# Side-chain swaps in a nanobody against replication protein A

The starting design is a 126-residue nanobody, modelled with all three of its binding loops (CDR1, CDR2 and CDR3) against a molluscan replication protein A 14 kDa subunit. Every structure and outcome here is a computed prediction, untested by experiment.

Target sequence: MDNFARPRINGAMLSSYQGRNVCLLGVAKYVDNSGKFFTIHTSDGQDVKVEMQEPLNEYVAGLTEVHGTVNKNSIVCENYIVFSDEASGTFNMELYNQAVELQTKLPNHYITGVTQE

Starting nanobody: QVQLVESGGGPVEAGGSLRLSCAASGRTPSIYLMAWFRQAPGKEREFLSVLNVILEKPSIADSVKGRFTMSRDPAKITVYLQMNGLKPEDTAVYYCAAGASVNLRGGRNPEVYKDWGQGTQVTVSS

This is the structural model for those sequences.
């Protein structure tokens, strides 16, 4: 799979990725009462609306990865993955954000192994 | 770089209460967990509580559950440790820690925290 088919971005990069299919990772913290969207606190500290194509029927909170298309200041969600506390045990958001920003500066370099240190 | 400043420690009589505060400044958007630890003389650092500052979700050590509670200021990255029913065994230096880990369970491990306060002394007399 081509790693650049769905680039990983942070909140600051939304304006540069309008209309593109992206991966946005952060901490989900608020679900609209109707289930039409939730808010994700991104790796660079921005709150981004995630627009659901079908209303949520569950609570979404914690480390979450969203796959979707950038629409202005939001993401139109195609799929999301909520990580359990166990699965997120070594995850470090600061290191992740550094990797996201580095990857955009070195597009032919594959960055793996970002871990909590 | 995050700076952490603890306050609210001091002497207290057994059965009394204290509220510790930890104010965070600097690169605070990089903070996801804040925690309280303590260290008594000759002992290893002990986990007390951790809070996911984004979700405002606390977890507290079983040894102090029911006596200690952790919370944050809704407007800023300042966390509190409310300590009730204090015992002489609670005498220690209390430390605030902050990090970019997102997992509450992992936050029990002091190694996940990059930034630490200088500590505040709590002394409980009988």
């Amino acid at each position: 799979m081509d790693n650049f088919a769905r680039p990983r971005i942070n909140g600051a990069m939304l304006s540069s990725y309008q209309g593109r299919n992206v991966c946005l990772l952060g901490v989900a913290k608020y679900v609209d009462n109707s289930g039409k969207f939730f808010t994700i606190h991104t790796s660079d500290g921005q709150d981004v609306k995630v627009e659901m194509q079908e209303p949520l029927n569950e609570y979404v909170a914690g480390l979450t990865e969203v796959h979707g298309t950038v629409n202005k200041n939001s993401i139109v969600c195609e799929n999301y993955i909520v990580f359990s506390d166990e699965a997120s045990g070594t995850f470090n958001m600061e290191l992740y954000n550094q990797a996201v920003e580095l990857q955009t500066k070195l597009p032919n370099h594959y960055i793996t192994g970002v871990t909590q240190e | 770089q995050v700076q952490l400043v603890e306050s609210g420690g001091g002497p207290v009589e057994a059965g009394g209460s204290l509220r510790l505060s930890c104010a965070a400044s600097g690169r605070t958007p990089s903070i996801y967990l804040m925690a309280w630890f303590r260290q008594a003389p000759g002992k290893e650092r002990e986990f007390l509580s951790v809070l996911n500052v984004i979700l405002e979700k606390p977890s507290i050590a079983d040894s102090v559950k029911g006596r200690f509670t952790m919370s944050r200021d809704p407007a800023k990255i300042t966390v509190y440790l409310q300590m009730n029913g204090l015992k002489p065994e609670d005498t220690a230096v209390y430390y605030c820690a902050a990090g970019a880990s997102v997992n509450l369970r992992g936050g029990r491990n002091p190694e996940v925290y990059k930034d630490w306060g200088q500590g505040t002394q709590v002394t409980v007399s009988s």

Residues are numbered sequentially along each chain, not by an antibody scheme. The nanobody's Tyr32, Ile54 and Leu55 cover a patch of target strands around Val27, Lys29 and His41. In CDR3, Ala100 makes a backbone-to-backbone hydrogen bond with target Met93, Val102 rests on target Leu63 and Phe91, and Asn103 meets the target helix carrying Asp85. The nanobody's Arg27 and Lys114 form salt bridges with target Glu94.

## Trial 1: Asn103→Tyr

This CDR3 swap puts an aromatic ring in place of an asparagine that lies against target Asp85 and Gly89, hydrogen-bonding to Ser88 and the Asp85 backbone. The variant is predicted to bind more weakly, so the starting design remains the running best. No reliable pose emerges; the ring may be too bulky to sit so near the helix.

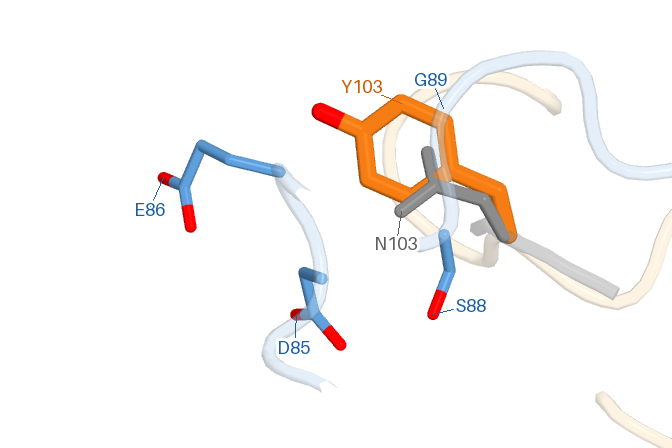
Asn103→Tyr, with the old side chain in gray, the new one in orange, and target Asp85, Glu86, Ser88 and Gly89 in blue. These views use one predicted model apiece and draw its polar contacts as dashes; a bond that most other predictions lack is treated as absent in the text.

## Trial 2: Glu56→Asp

Glu56, in CDR2, has no consistent contact with the target, and aspartate keeps its charge on a shorter side chain. This design is predicted to bind more tightly and becomes the running best. Asp56 finds no regular partner either, so the contacts do not explain the gain.

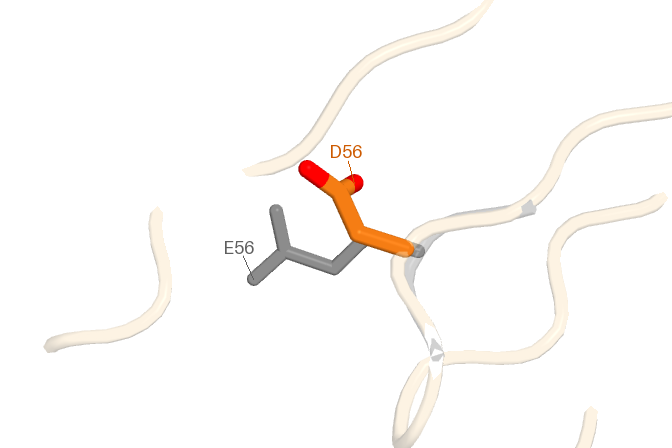
Glu56→Asp, with no target residue near enough to draw.

## Trial 3: Leu55→Gln

Leu55 of CDR2 leans on target Val27 and Lys29. With glutamine there, the nanobody is predicted to bind much more weakly, and the swap is dropped. The variant cannot be placed with confidence. Leucine probably suits the greasy surface of the valine and the lysine's hydrocarbon stem better than a polar amide does.

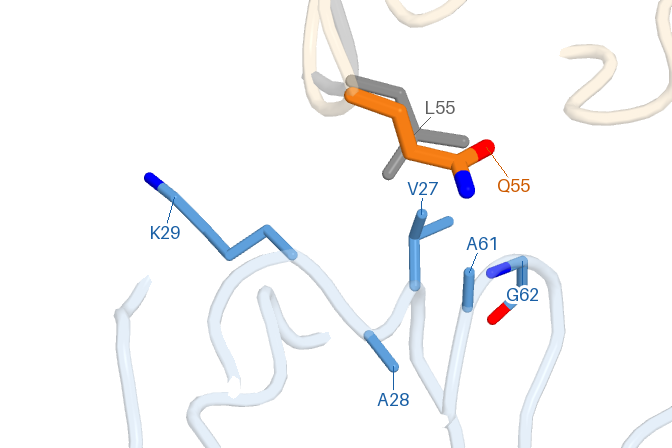
Leu55→Gln beside target Val27, Ala28 and Lys29.

## Trial 4: Asn103→His

In the running best, the nanobody's Asn103 hydrogen-bonds to the backbone of target Asp85 and touches Gly89. Histidine offers a ring that can also form hydrogen bonds. Predicted binding is much weaker, and asparagine stays. As with tyrosine, the pose is uncertain. Rings may fit poorly here, though size alone cannot explain why the smaller ring costs more.

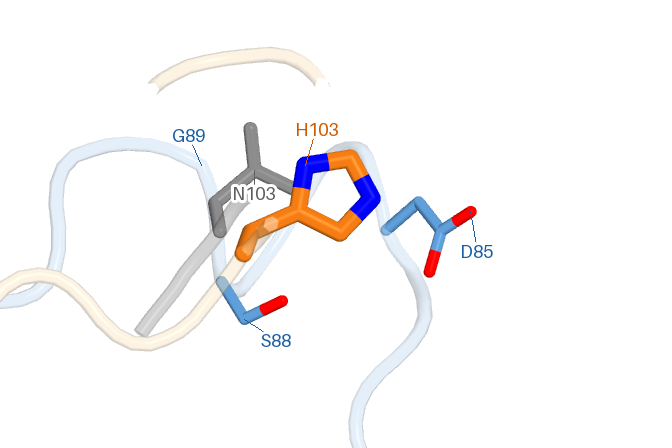
Asn103→His near target Asp85, Ser88 and Gly89.

## Trial 5: Leu55→Glu

This swap places a negative charge where the nanobody's Leu55 meets target Val27 and the positively charged Lys29. The variant is predicted to bind far more weakly and is set aside. There is no trustworthy pose to inspect, but glutamine and glutamate together suggest that this spot needs a hydrophobic side chain. A nearby lysine does not guarantee a useful salt bridge.

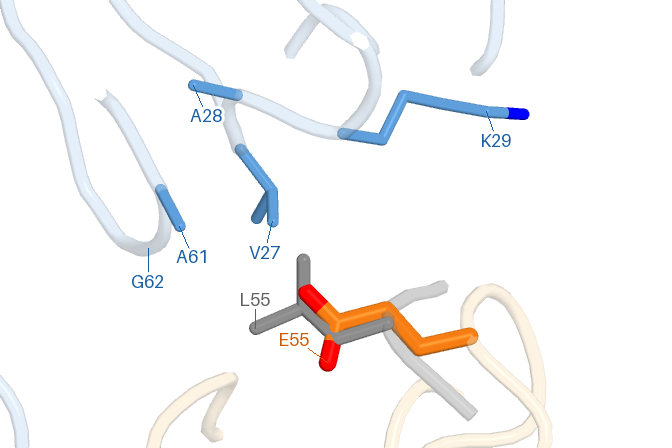
Leu55→Glu beside target Val27, Ala28 and Lys29.

## Trial 6: Tyr32→Arg

Tyr32, in CDR1, nestles against target Val27, His41 and Met93 and hydrogen-bonds to the backbone of Thr42. Arginine in its place is predicted to make the nanobody bind much more weakly, so tyrosine is kept. The complex has no dependable arrangement. A flexible, charged side chain probably cannot reproduce the ring's fit on this largely nonpolar patch.

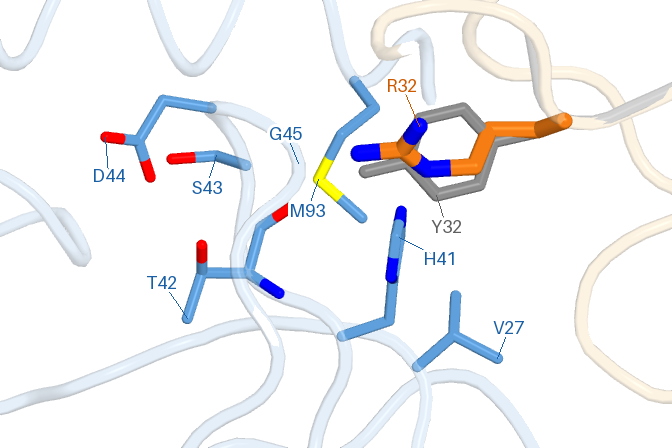
Tyr32→Arg laid onto the earlier design's pose, with target Val27, His41, Thr42 and Met93.

## Trial 7: Ser101→Phe

Ser101 in CDR3, which only grazes target Gly89 and Phe91, becomes phenylalanine. The prediction is for tighter binding, and the swap joins Asp56 in the running best. Phe101 lies against target Thr90 and Asn92. The ring likely helps by covering more surface than serine can, since even polar residues offer faces to pack against.

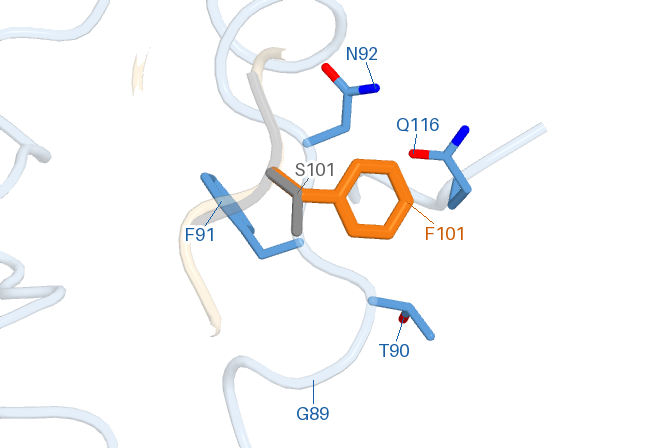
Ser101→Phe with target Gly89, Thr90, Phe91 and Asn92.

## Trial 8: Arg27→His

Histidine replaces CDR1's Arg27, which pairs with target Glu94 in the starting design but has no lasting contact in the running best. Predicted binding is essentially unchanged, and arginine stays. His27 has no consistent partner either, suggesting that this position contributes little in the present design.

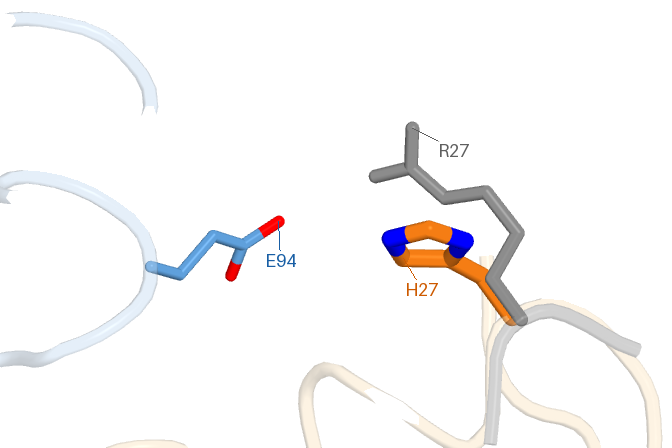
Arg27→His near target Glu94.

## Trial 9: Asn103→Gly

The nanobody's Asn103 still hydrogen-bonds to the backbone of target Asp85, and glycine removes its side chain altogether. The variant is predicted to bind more tightly and takes over as the running best.

Gly103 only brushes target Asp85, Ser88 and Gly89, but its neighbors Leu104 and Arg105 now hydrogen-bond to Asp85 through their own backbones. Glycine's small size and conformational freedom plausibly let the loop settle against the helix in a way that asparagine, tyrosine and histidine do not allow.

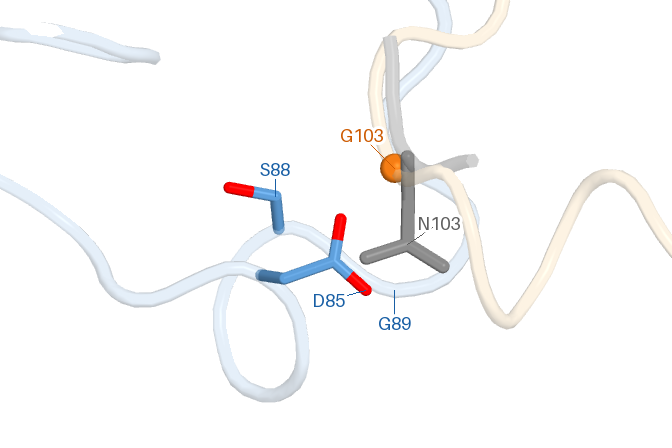
Asn103→Gly near target Asp85, Ser88 and Gly89.

## Trial 10: Pro29→Val

Valine replaces Pro29 of CDR1, which makes glancing contact with target His41 and Gly45. Tighter binding is predicted, and the swap is carried forward. Val29 merely skims target Asp44 and Gly45, so direct contact explains little. Releasing proline's backbone constraint may let the loop sit more comfortably.

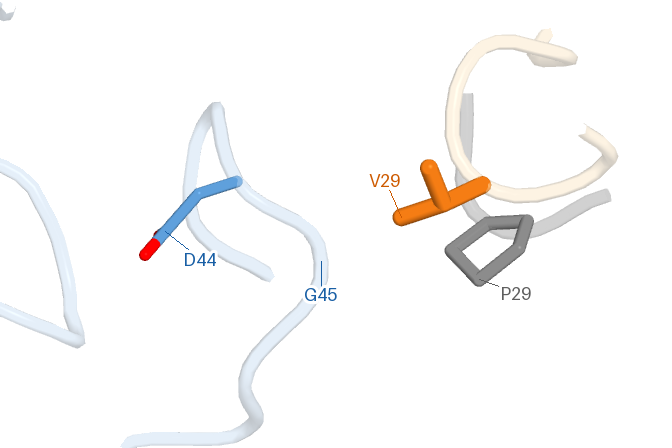
Pro29→Val beside target Asp44 and Gly45.

## Trial 11: Phe101→Ser

This swap returns the nanobody's Phe101, which rests on target Thr90 and Asn92, to serine. The design is predicted to bind much more weakly, so phenylalanine remains. Ser101 touches Thr90 and hydrogen-bonds to its backbone, and the nanobody's Val112 also reaches Thr90, but the contact with Asn92 is gone. The new interactions apparently cannot make up for the ring's broad coverage.

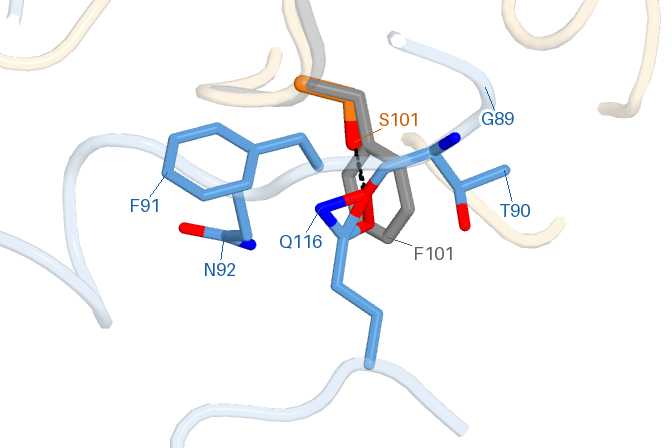
Phe101→Ser with target Gly89, Thr90, Phe91 and Asn92.

## Trial 12: Tyr32→Pro

Proline takes the place of the nanobody's Tyr32, still seated on target Val27, His41 and Met93 and bonded to the Thr42 backbone. Predicted binding weakens sharply, and the swap is discarded. The variant finds no convincing pose. Proline may distort the loop, but the similar result with arginine points to loss of the tyrosine as the shared cause.

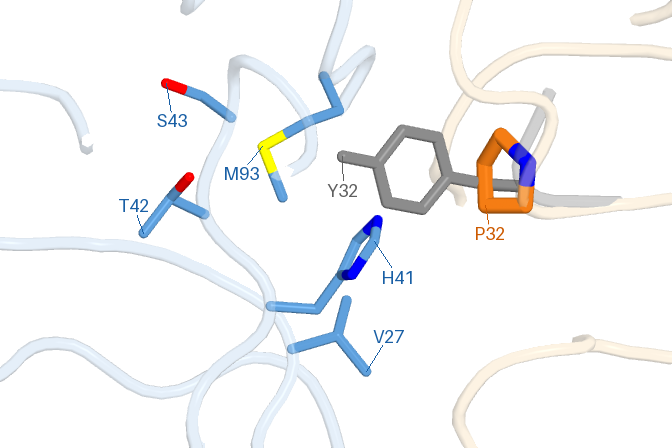
Tyr32→Pro laid onto the earlier design's pose, with target Val27, His41, Thr42 and Met93.

## Trial 13: Arg105→Lys

Arg105 in CDR3 bonds through its backbone to target Asp85 and forms a salt bridge with Glu86. With lysine, also positively charged, the nanobody is predicted to bind about as tightly as before, and the running best keeps arginine. Lys105 retains the backbone bond without the salt bridge, which suggests that the bridge adds little.

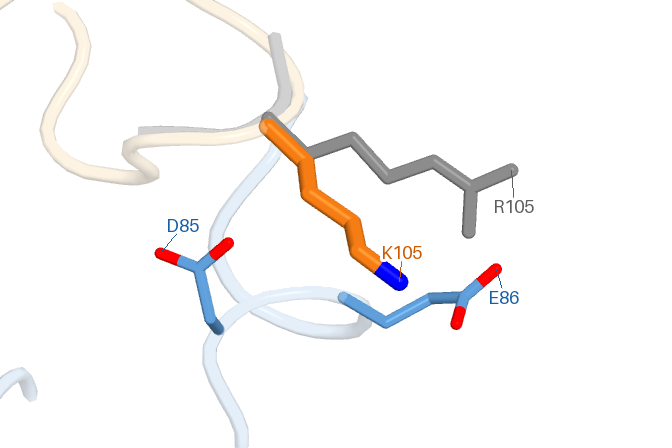
Arg105→Lys beside target Asp85 and Glu86.

## Trial 14: Val102→Ala

Val102 of CDR3 tucks among target Leu63, Ser88, Phe91 and Met93, and its backbone hydrogen-bonds to that of Phe91. Trimmed to alanine, it gives a design predicted to bind far more weakly, so valine stays.

Ala102 keeps the backbone bond but packs only against Leu63. The salt bridge from nanobody Arg27 to target Glu94, present again in the running best, also disappears. The likeliest cause of the drop is an underfilled hydrophobic pocket.

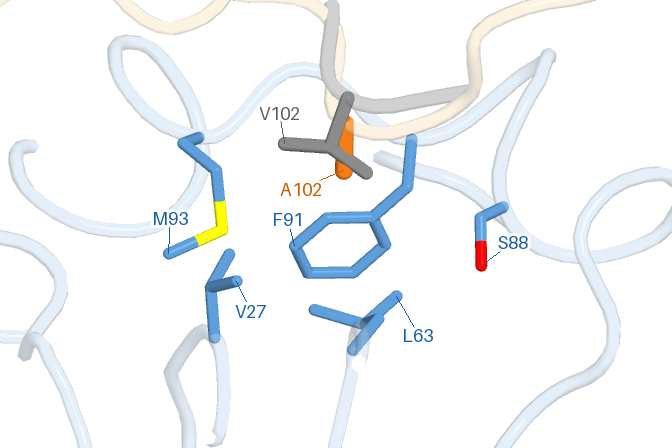
Val102→Ala among target Leu63, Ser88, Phe91 and Met93.

## Trial 15: Leu104→Gly

Leu104 in CDR3 engages target Asp85 through its backbone, and this swap puts a second glycine next to Gly103. The nanobody is predicted to bind much more weakly, and leucine is retained. No clear pose results, and the earlier contacts show no role for the side chain. Leucine may support the loop's shape, or adjacent glycines may leave it too floppy.

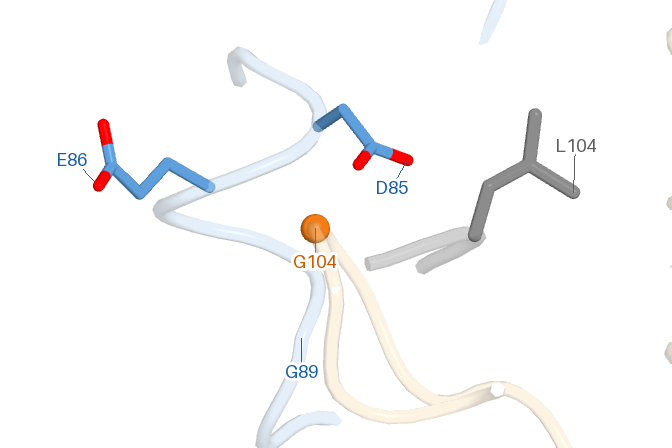
Leu104→Gly laid onto the earlier design's pose, with target Asp85, Glu86 and Gly89.

## The final design

The overall best design emerges from trial 10 and carries Pro29→Val, Glu56→Asp, Ser101→Phe and Asn103→Gly. It is predicted to bind far more tightly than the starting nanobody, with a confidently modelled interface.

Final nanobody: QVQLVESGGGPVEAGGSLRLSCAASGRTVSIYLMAWFRQAPGKEREFLSVLNVILDKPSIADSVKGRFTMSRDPAKITVYLQMNGLKPEDTAVYYCAAGAFVGLRGGRNPEVYKDWGQGTQVTVSS

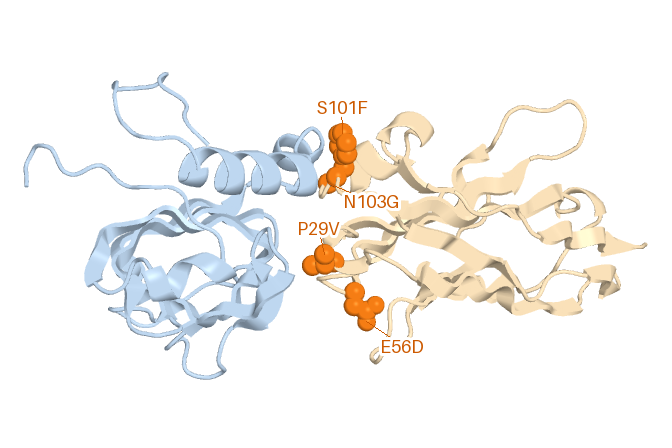
The whole final complex, with the target in pale blue, the nanobody in pale orange and the side chains that differ from the start as orange spheres.

## What this target wants from a binder

On the target's strands, the predictions favor tyrosine at nanobody position 32 and hydrophobic leucine at 55. In CDR3 they favor an aromatic ring at 101 over target Thr90 and Asn92, a pocket-filling valine at 102, and glycine at 103 followed by leucine, with the backbone of 104 and 105 bonding to target Asp85. The nanobody's Ile54, Ala100 and Lys114 also line the interface but go untested. Its Val29 and Asp56 are favored for less clear reasons, while 27 tolerates histidine and 105 tolerates lysine.

The predictions argue against glutamine or glutamate at 55, arginine or proline at 32, rings at 103, and cutting back the side chains at 101, 102 or 104.